Mutating a nanobody against a bacterial reactive intermediate/imine deaminase

The target was a bacterial reactive intermediate/imine deaminase with this sequence: MPDSATPNATERGDTMHLRNSPDLIQPLGHYSHVAIHGGLVYVSGQLPVDRHGTALSDQAFDVQARQVLHNLDRCLITADTDRSRLVSVTVYVTDVGQWPTFDAIYADWIGQHRPARAVTGASRLHYGAAVEVQAVAALS

The starting binder was this nanobody: QLQLVESGGGLVQAGGSMRLSCAASGSIKNYYMGWHRQAPGKQRELVAAILFGSTYYDDSVKGRFTISRDNTKNTVYLQMNSLKVEDTAVYYCARGGTENSEDTYWGQGTQVTVSS

Backbone model:
């Protein structure tokens, strides 16, 4: 068990921590939900799969977008941080015509915070999803 | 309301093979499906899982067990090869992502007994 009294330099500089959210399905592959290193939290691409293992790919885009952002929140919480600490957000959509819908949902979700952001089209996403989000956040 | 019925269990000698089936009363296409097992006196553990073409295997079965699915028959399979005595357990099919989820549907289980 690590001693929490004086771990600052080791935990921030030299050590990588890999964690999975207990609120999401176990990763199906060679990845973790989050990797923590150098004061930053790297969040694996989140797809619209709910905590019960249901892929929402047959649902409307807005349902999928809300689930993806929810999953991102769960990953951030697992790394002891939150959306106000986001540094970079990358959004993949299979139909760029859906960007205004995503943007409205994202704006409500992110509030006043303005992290770096990219939005790009993808020909296909896993599970037939319409949207995927990966992110980097700062530790609290 | 969703029902999962396991079949294919029984007695097998160590080193043998066995295939379990899990027939669902509804669609499994978009769902995380898993095989769990519970040996006497132990907690139930996830053995293998599948969502579309993505799979997970516990380290104790990797390379020996294969999970697969047939969406047209709403059926999930577990092919078990090179069976060991420690694979003896009741095997449960589940629809859902975690053992503790209230929304996880469980089958009644099928006994697998591996004799030396």
């Amino acid at each position: 068990m690590p001693d929490s009294a004086t771990p600052n330099a080791t935990e921030r500089g030299d050590t990588m921590h890999l964690r999975n959210s207990p609120d999401l399905i176990q990763p199906l592959g060679h990845y973790s939900h989050v990797a923590i290193h150098g004061g930053l939290v790297y969040v694996s691409g989140q797809l619209p799969v709910d905590r019960h293992g249901t892929a929402l790919s047959d649902q409307a885009f807005d349902v999928q977008a809300r689930q993806v952002l929810h999953n991102l929140d769960r990953c951030l919480i697992t790394a002891d941080t939150d959306r106000s600490r986001l540094v970079s957000v990358t959004v993949y959509v299979t139909d760029v015509g859906q960007w205004p819908t995503f943007d409205a949902i994202y704006a409500d979700w992110i509030g006043q915070h303005r992290p770096a952001r990219a939005v790009t089209g993808a020909s296909r996403l896993h599970y037939g999803a319409a949207v995927e989000v990966q992110a980097v956040a700062a530790l609290s | 309301q969703l029902q999962l019925v396991e079949s294919g269990g029984g007695l097998v000698q160590a080193g043998g093979s066995m295939r379990l089936s899990c027939a669902a009363s509804g669609s499994i296409k978009n769902y995380y499906m898993g095989w769990h097992r519970q040996a006497p006196g132990k907690q139930r553990e996830l053995v293998a899982a599948i969502l579309f073409g993505s799979t997970y295997y516990d380290d104790s079965v990797k390379g020996r067990f294969t999970i697969s699915r047939d969406n047209t028959k709403n059926t999930v399979y577990l092919q078990m090869n090179s069976l060991k005595v420690e694979d003896t357990a009741v095997y449960y099919c589940a629809r859902g992502g975690t053992e503790n989820s209230e929304d996880t549907y469980w089958g009644q289980g099928t006994q697998v007994t591996v004799s030396s």

All structures here were computed, and each verdict on binding came from assessing a modelled interface, with nothing measured. Residues are numbered sequentially along each chain, not by an antibody scheme.

The nanobody sat against target loops, using its three binding loops (CDRs). In CDR1, Asn30 and Tyr32 formed backbone hydrogen bonds with target Ala55 and Gly53, respectively, and Tyr32 also lay against target Ile25 and Leu28. In CDR2, Leu51, Phe52 and Ser54 together covered a largely hydrophobic patch of target Leu28, Val49 and Tyr127, while Tyr56 touched target Gln26. In CDR3, Gly97, Ser101 and Asp103 were hydrogen-bonded to target His52.

Each trial mutated the template, meaning the best design so far, and was compared with it.

1. Leu51Val was predicted to diminish binding. The binder's leucine had nestled among target Leu28, Val49 and Tyr127. The variant could not be placed reliably, but a shorter side chain that branches near the backbone may fill this hydrophobic space less well. Leu51 stayed.

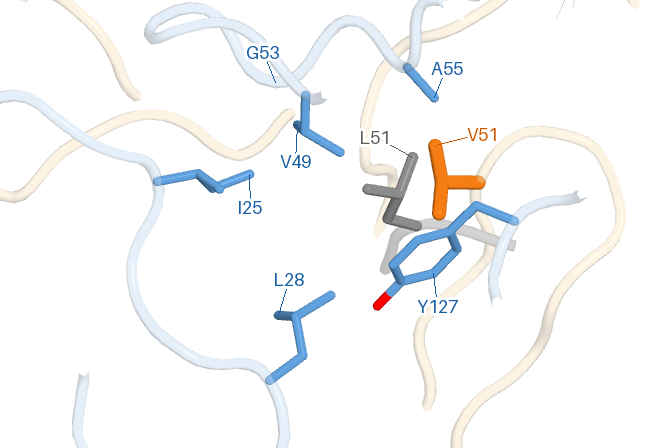
Leu51Val is shown with the old side chain gray, the new one orange and target residues, including Leu28, Val49 and Tyr127, blue. The close-ups each come from a single predicted structure, whose polar contacts are dashed; the text counts only contacts that most of the models share.

2. With Ser101Asp, predicted binding was improved, and the variant became the template. Aspartate kept serine's hydrogen bond to target His52, added packing against that residue and formed a salt bridge with target Arg51. A negative charge probably suits this spot beside the positively charged arginine.

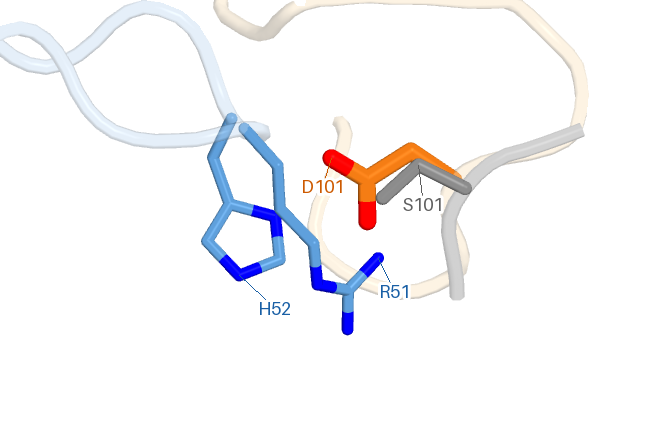
Ser101Asp is shown beside target Arg51 and His52.

3. Asp101Asn was expected to reduce affinity, so aspartate was retained. Asparagine made no consistent contact with the target, and binder Asn30 lost its packing against target Ala55. Since asparagine resembles aspartate in shape but is neutral, the comparison suggests that the charge mattered.

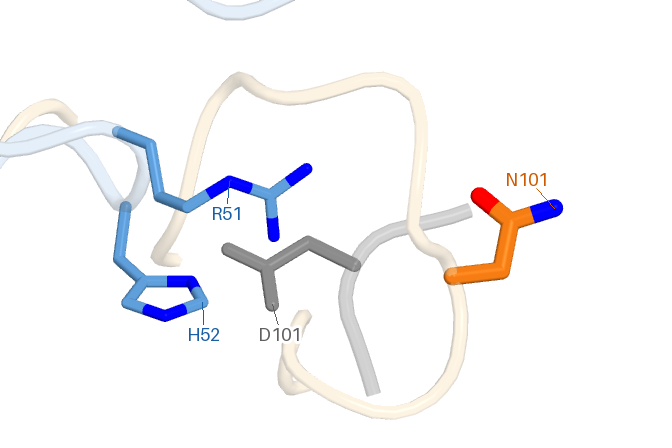
Asp101Asn appears with target Arg51 and His52.

4. Tyr56Phe left predicted binding essentially unchanged. Either ring rested against target Gln26, so the tyrosine hydroxyl, the only difference between them, seemed to contribute little. The template kept Tyr56.

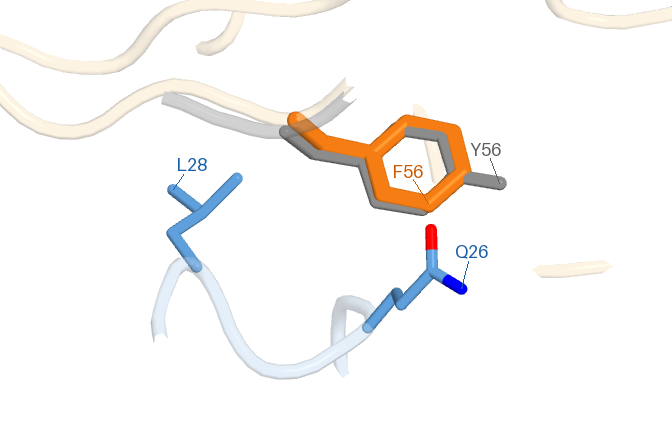
Tyr56Phe is drawn next to target Gln26 and Leu28.

5. The predicted effect of Ser54Glu was negative, and it was dropped. In the template, serine touched target Leu28 and Tyr127 and was hydrogen-bonded to the latter. Glutamate kept only the packing against Tyr127, perhaps because its longer side chain carried its oxygens out of position for that bond.

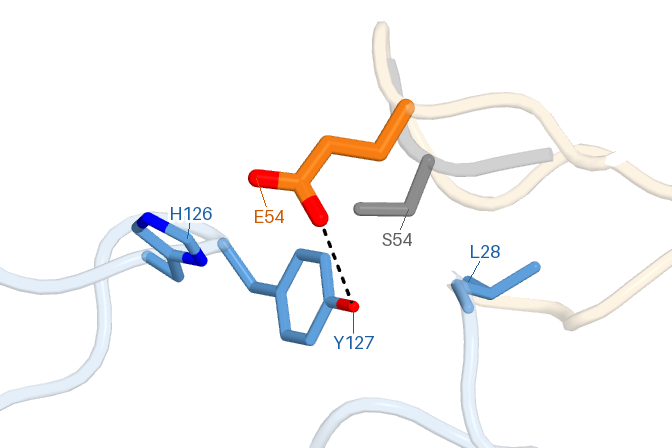
Ser54Glu is shown with target Leu28, His126 and Tyr127.

6. The Asp101Trp variant was predicted to bind far worse and was discarded. Its position on the target was uncertain. Tryptophan cannot reproduce aspartate's salt bridge to target Arg51, and its bulk may also have been hard to accommodate beside target His52.

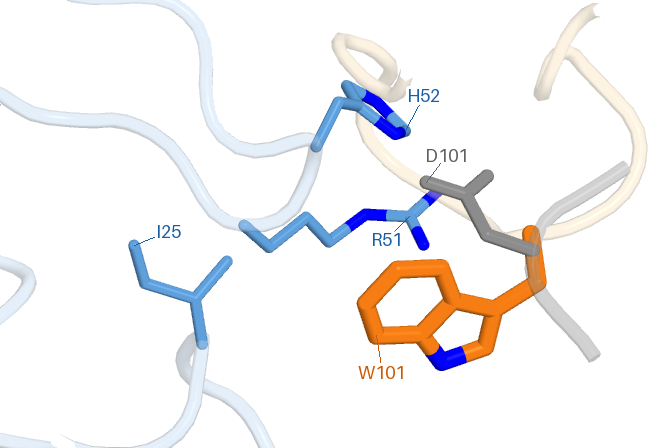
Asp101Trp, laid onto the earlier design's pose, appears with target Ile25, Arg51 and His52.

7. Tyr56Asn made little difference to predicted binding, and the template stood. Asparagine touched target Leu28, whereas tyrosine had touched target Gln26. One contact may have compensated for the other, and an aromatic ring appeared unnecessary here.

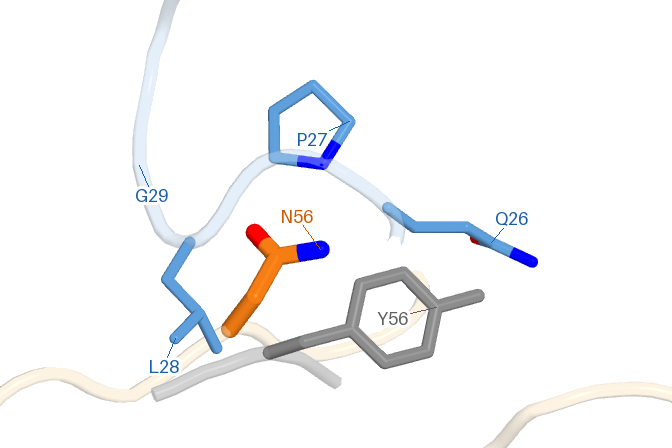
Tyr56Asn is drawn alongside target Gln26, Pro27, Leu28 and Gly29.

8. Leu51Asn greatly reduced predicted binding and was rejected. No dependable model of the complex emerged. A likely reason for the loss is that a polar amide, though close to leucine in size, is a poor partner for the nonpolar surfaces of target Leu28, Val49 and Tyr127.

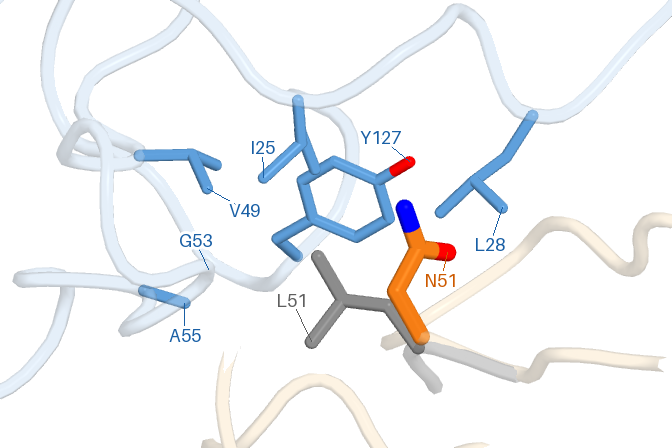
Leu51Asn, overlaid on the earlier design's pose, is shown among target residues including Leu28, Val49 and Tyr127.

9. Gly97Phe was predicted to diminish binding sharply, so glycine remained. Its backbone had been hydrogen-bonded to the backbone of target His52. The variant's contacts could not be established, but such a close approach between main chains may leave too little room for a large ring.

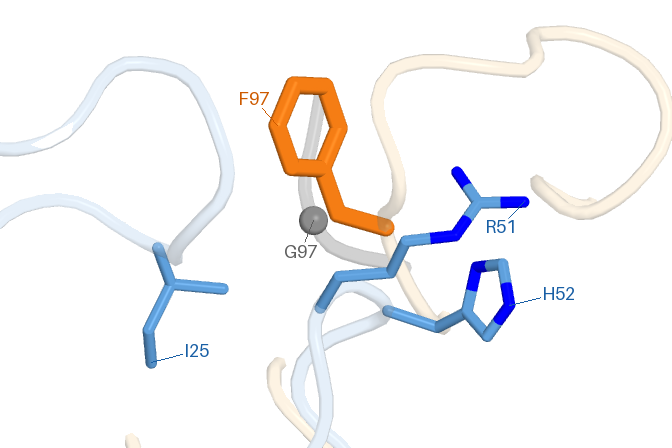
Gly97Phe, laid onto the earlier design's pose, is drawn with target Ile25, Arg51 and His52.

10. Tyr32Asn had a strongly negative predicted effect and was set aside. Tyrosine had lain against target Ile25, Leu28 and Gly53, whereas the variant had no trustworthy placement. Asparagine could in principle keep the backbone bond to target Gly53, so the loss of nonpolar packing is the likelier explanation.

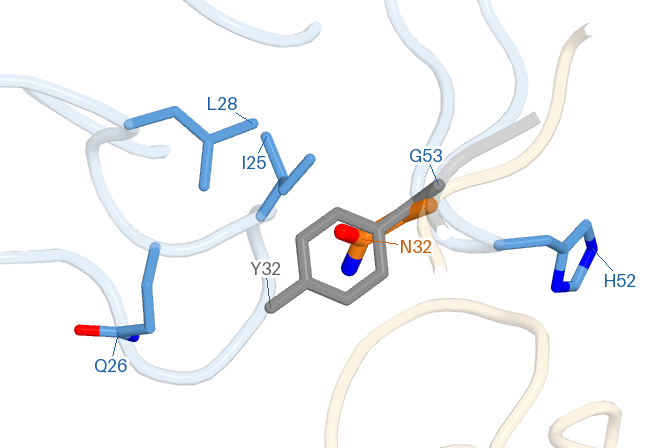
Tyr32Asn appears with target residues including Ile25, Leu28 and Gly53.

11. Gly97Ile was expected to reduce affinity greatly, and the template was kept. The model left it unclear whether the backbone bond to target His52 survived. Together with the phenylalanine result, this suggested that bulky side chains, aromatic or aliphatic, crowd this position.

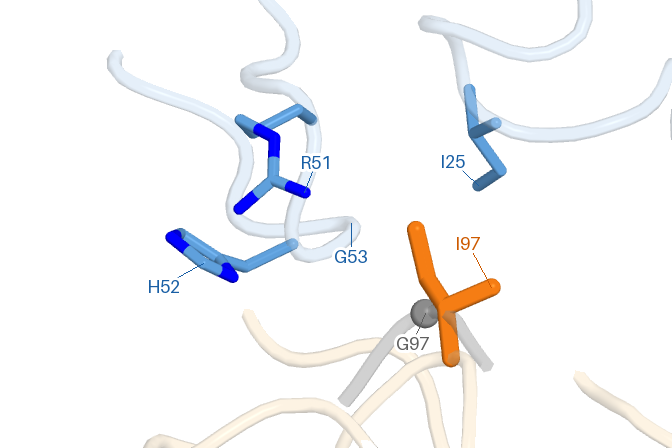
Gly97Ile is shown near target Ile25, Arg51, His52 and Gly53.

12. Gly53Asp, in the binder's CDR2, was predicted to boost binding and was carried forward. Glycine had made no consistent target contact, while aspartate formed a hydrogen bond with target His126. This added polar contact apparently outweighed the accompanying loss of packing between binder Asn30 and target Ala55.

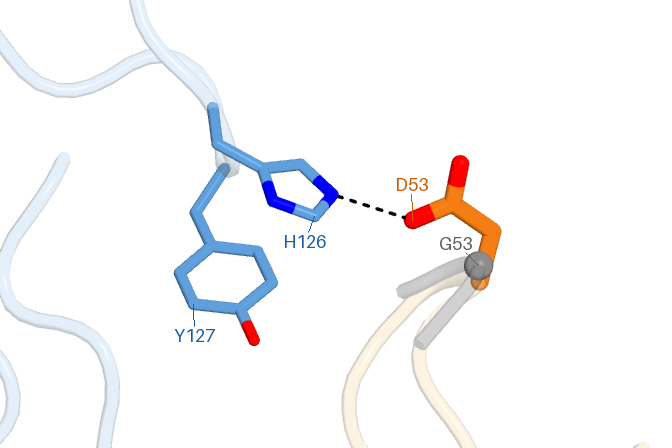
The binder's Gly53Asp is drawn beside target His126 and Tyr127.

13. With Phe52Asn + Ser54Asp + Asp101Gly, predicted binding was greatly reduced, and none was kept. In the template, Phe52 had touched target Ala55 and Tyr127, Ser54 had hydrogen-bonded to target His126 and Tyr127, and Asp101 to target His52. The variant could not be positioned with confidence. All these contacts were put at risk together, so no single mutation can be blamed.

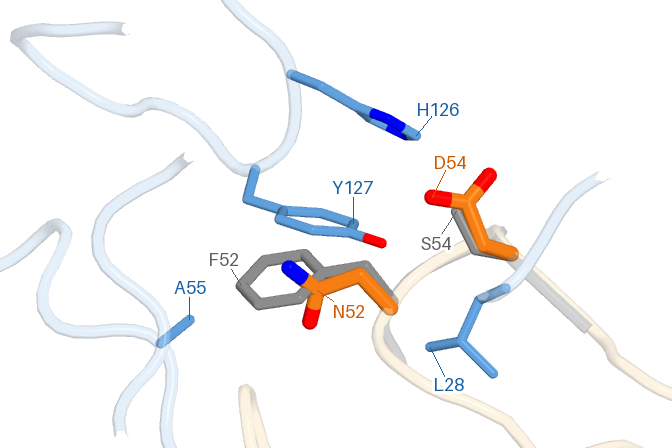
Phe52Asn and Ser54Asp, overlaid on the earlier design's pose, appear with target Leu28, Ala55, His126 and Tyr127.

14. Tyr32Leu was expected to enhance affinity greatly, and it joined the template. Like tyrosine, leucine lay against target Ile25, Leu28 and Gly53 and made the backbone bond to that glycine. The contacts therefore do not explain the gain. Given the asparagine result, one possibility is that a smaller side chain fits better provided it remains hydrophobic.

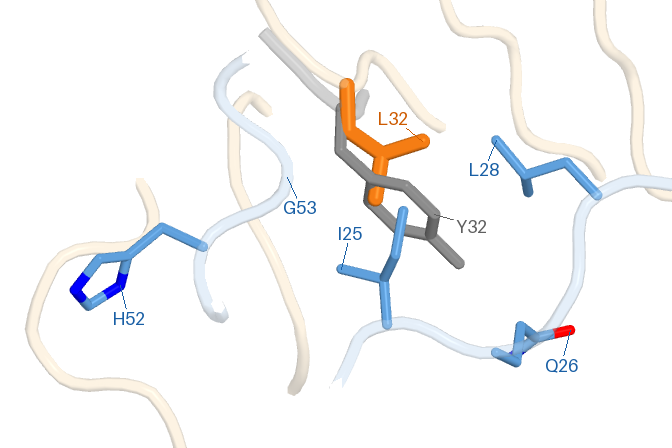
Tyr32Leu is shown with target residues including Ile25, Leu28 and Gly53.

15. The Phe52Val variant was predicted to bind worse, so Phe52 stayed. Valine still touched target Tyr127, but binder Leu32 lost contact with target Ile25, and binder Ser54 lost its packing against target Leu28 and its hydrogen bond to target Tyr127. A new salt bridge from binder Lys29 to target Asp58 apparently did not compensate. The ring may help seat the surrounding interface.

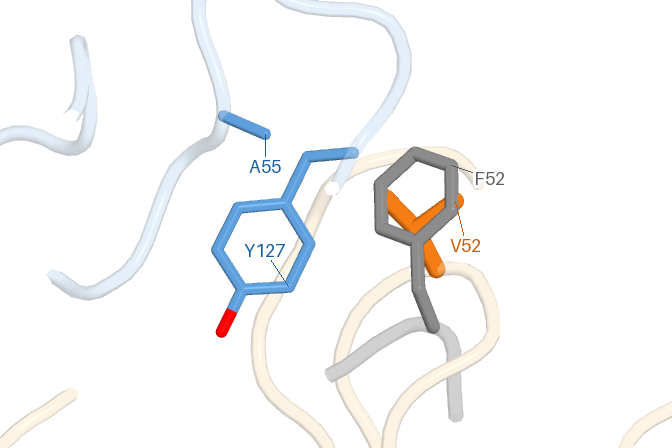
Phe52Val is drawn with target Ala55 and Tyr127.

16. Tyr56Arg + Gly97Ala + Glu102Pro improved predicted binding, and all three were adopted. Binder Arg56 kept the contact with target Gln26 and also reached target Leu28. Binder Ala97 preserved the backbone bond to target His52 and added packing there, suggesting room for a methyl group. Neither residue at binder position 102 consistently touched the target, though proline might stiffen the loop. No mutation was tested alone, so the credit cannot be assigned.

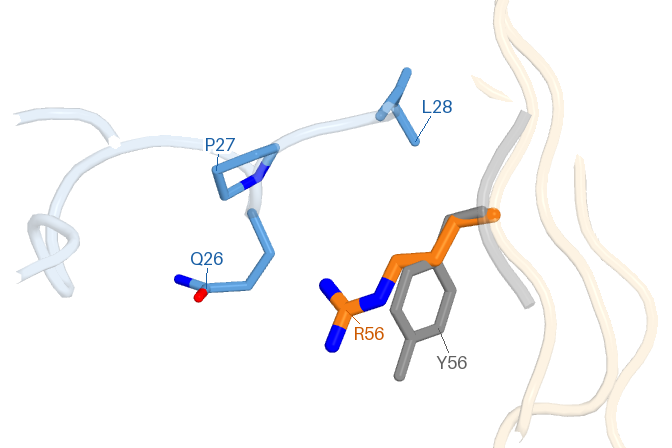
Tyr56Arg appears beside target Gln26, Pro27 and Leu28.

The best design overall came from trial 16 and carried Tyr32Leu + Gly53Asp + Tyr56Arg + Gly97Ala + Ser101Asp + Glu102Pro. It was predicted to bind far better than the starting nanobody, and its interface was modelled with confidence.

Its sequence was: QLQLVESGGGLVQAGGSMRLSCAASGSIKNYLMGWHRQAPGKQRELVAAILFDSTRYDDSVKGRFTISRDNTKNTVYLQMNSLKVEDTAVYYCARGATENDPDTYWGQGTQVTVSS

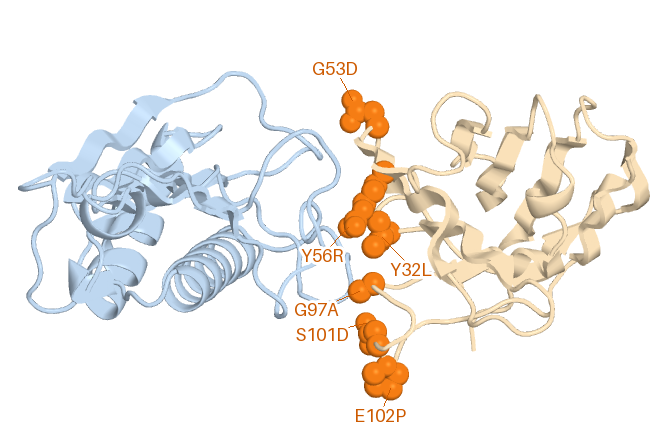
The whole final complex is shown with the target pale blue, the binder pale orange and side chains that differ from the start as orange spheres.

Against this target, the predictions favor a hydrophobic core of binder positions 32, 51 and 52, covering target Leu28, Val49 and Tyr127. Of the residues tried, leucine was preferred at 32 and 51, and phenylalanine at 52. Backbone hydrogen bonds from binder positions 30, 32 and 97 to target Ala55, Gly53 and His52, respectively, were present in both the starting and final designs and appear worth preserving, with a small glycine or alanine at 97.

Around that core, the predictions favor short polar side chains on the binder: Asp53 facing target His126, Ser54 facing target Tyr127 and Asp101 facing target His52. The salt bridge from Asp101 to target Arg51 was absent from the final model, so it is less certain than the hydrogen bond to His52. Binder position 56 accepted varied chemistry. The predictions argue against asparagine at binder positions 32 and 51, valine at 51 and 52, glutamate at 54, bulky residues at 97, and trading the aspartate at 101 for a neutral side chain.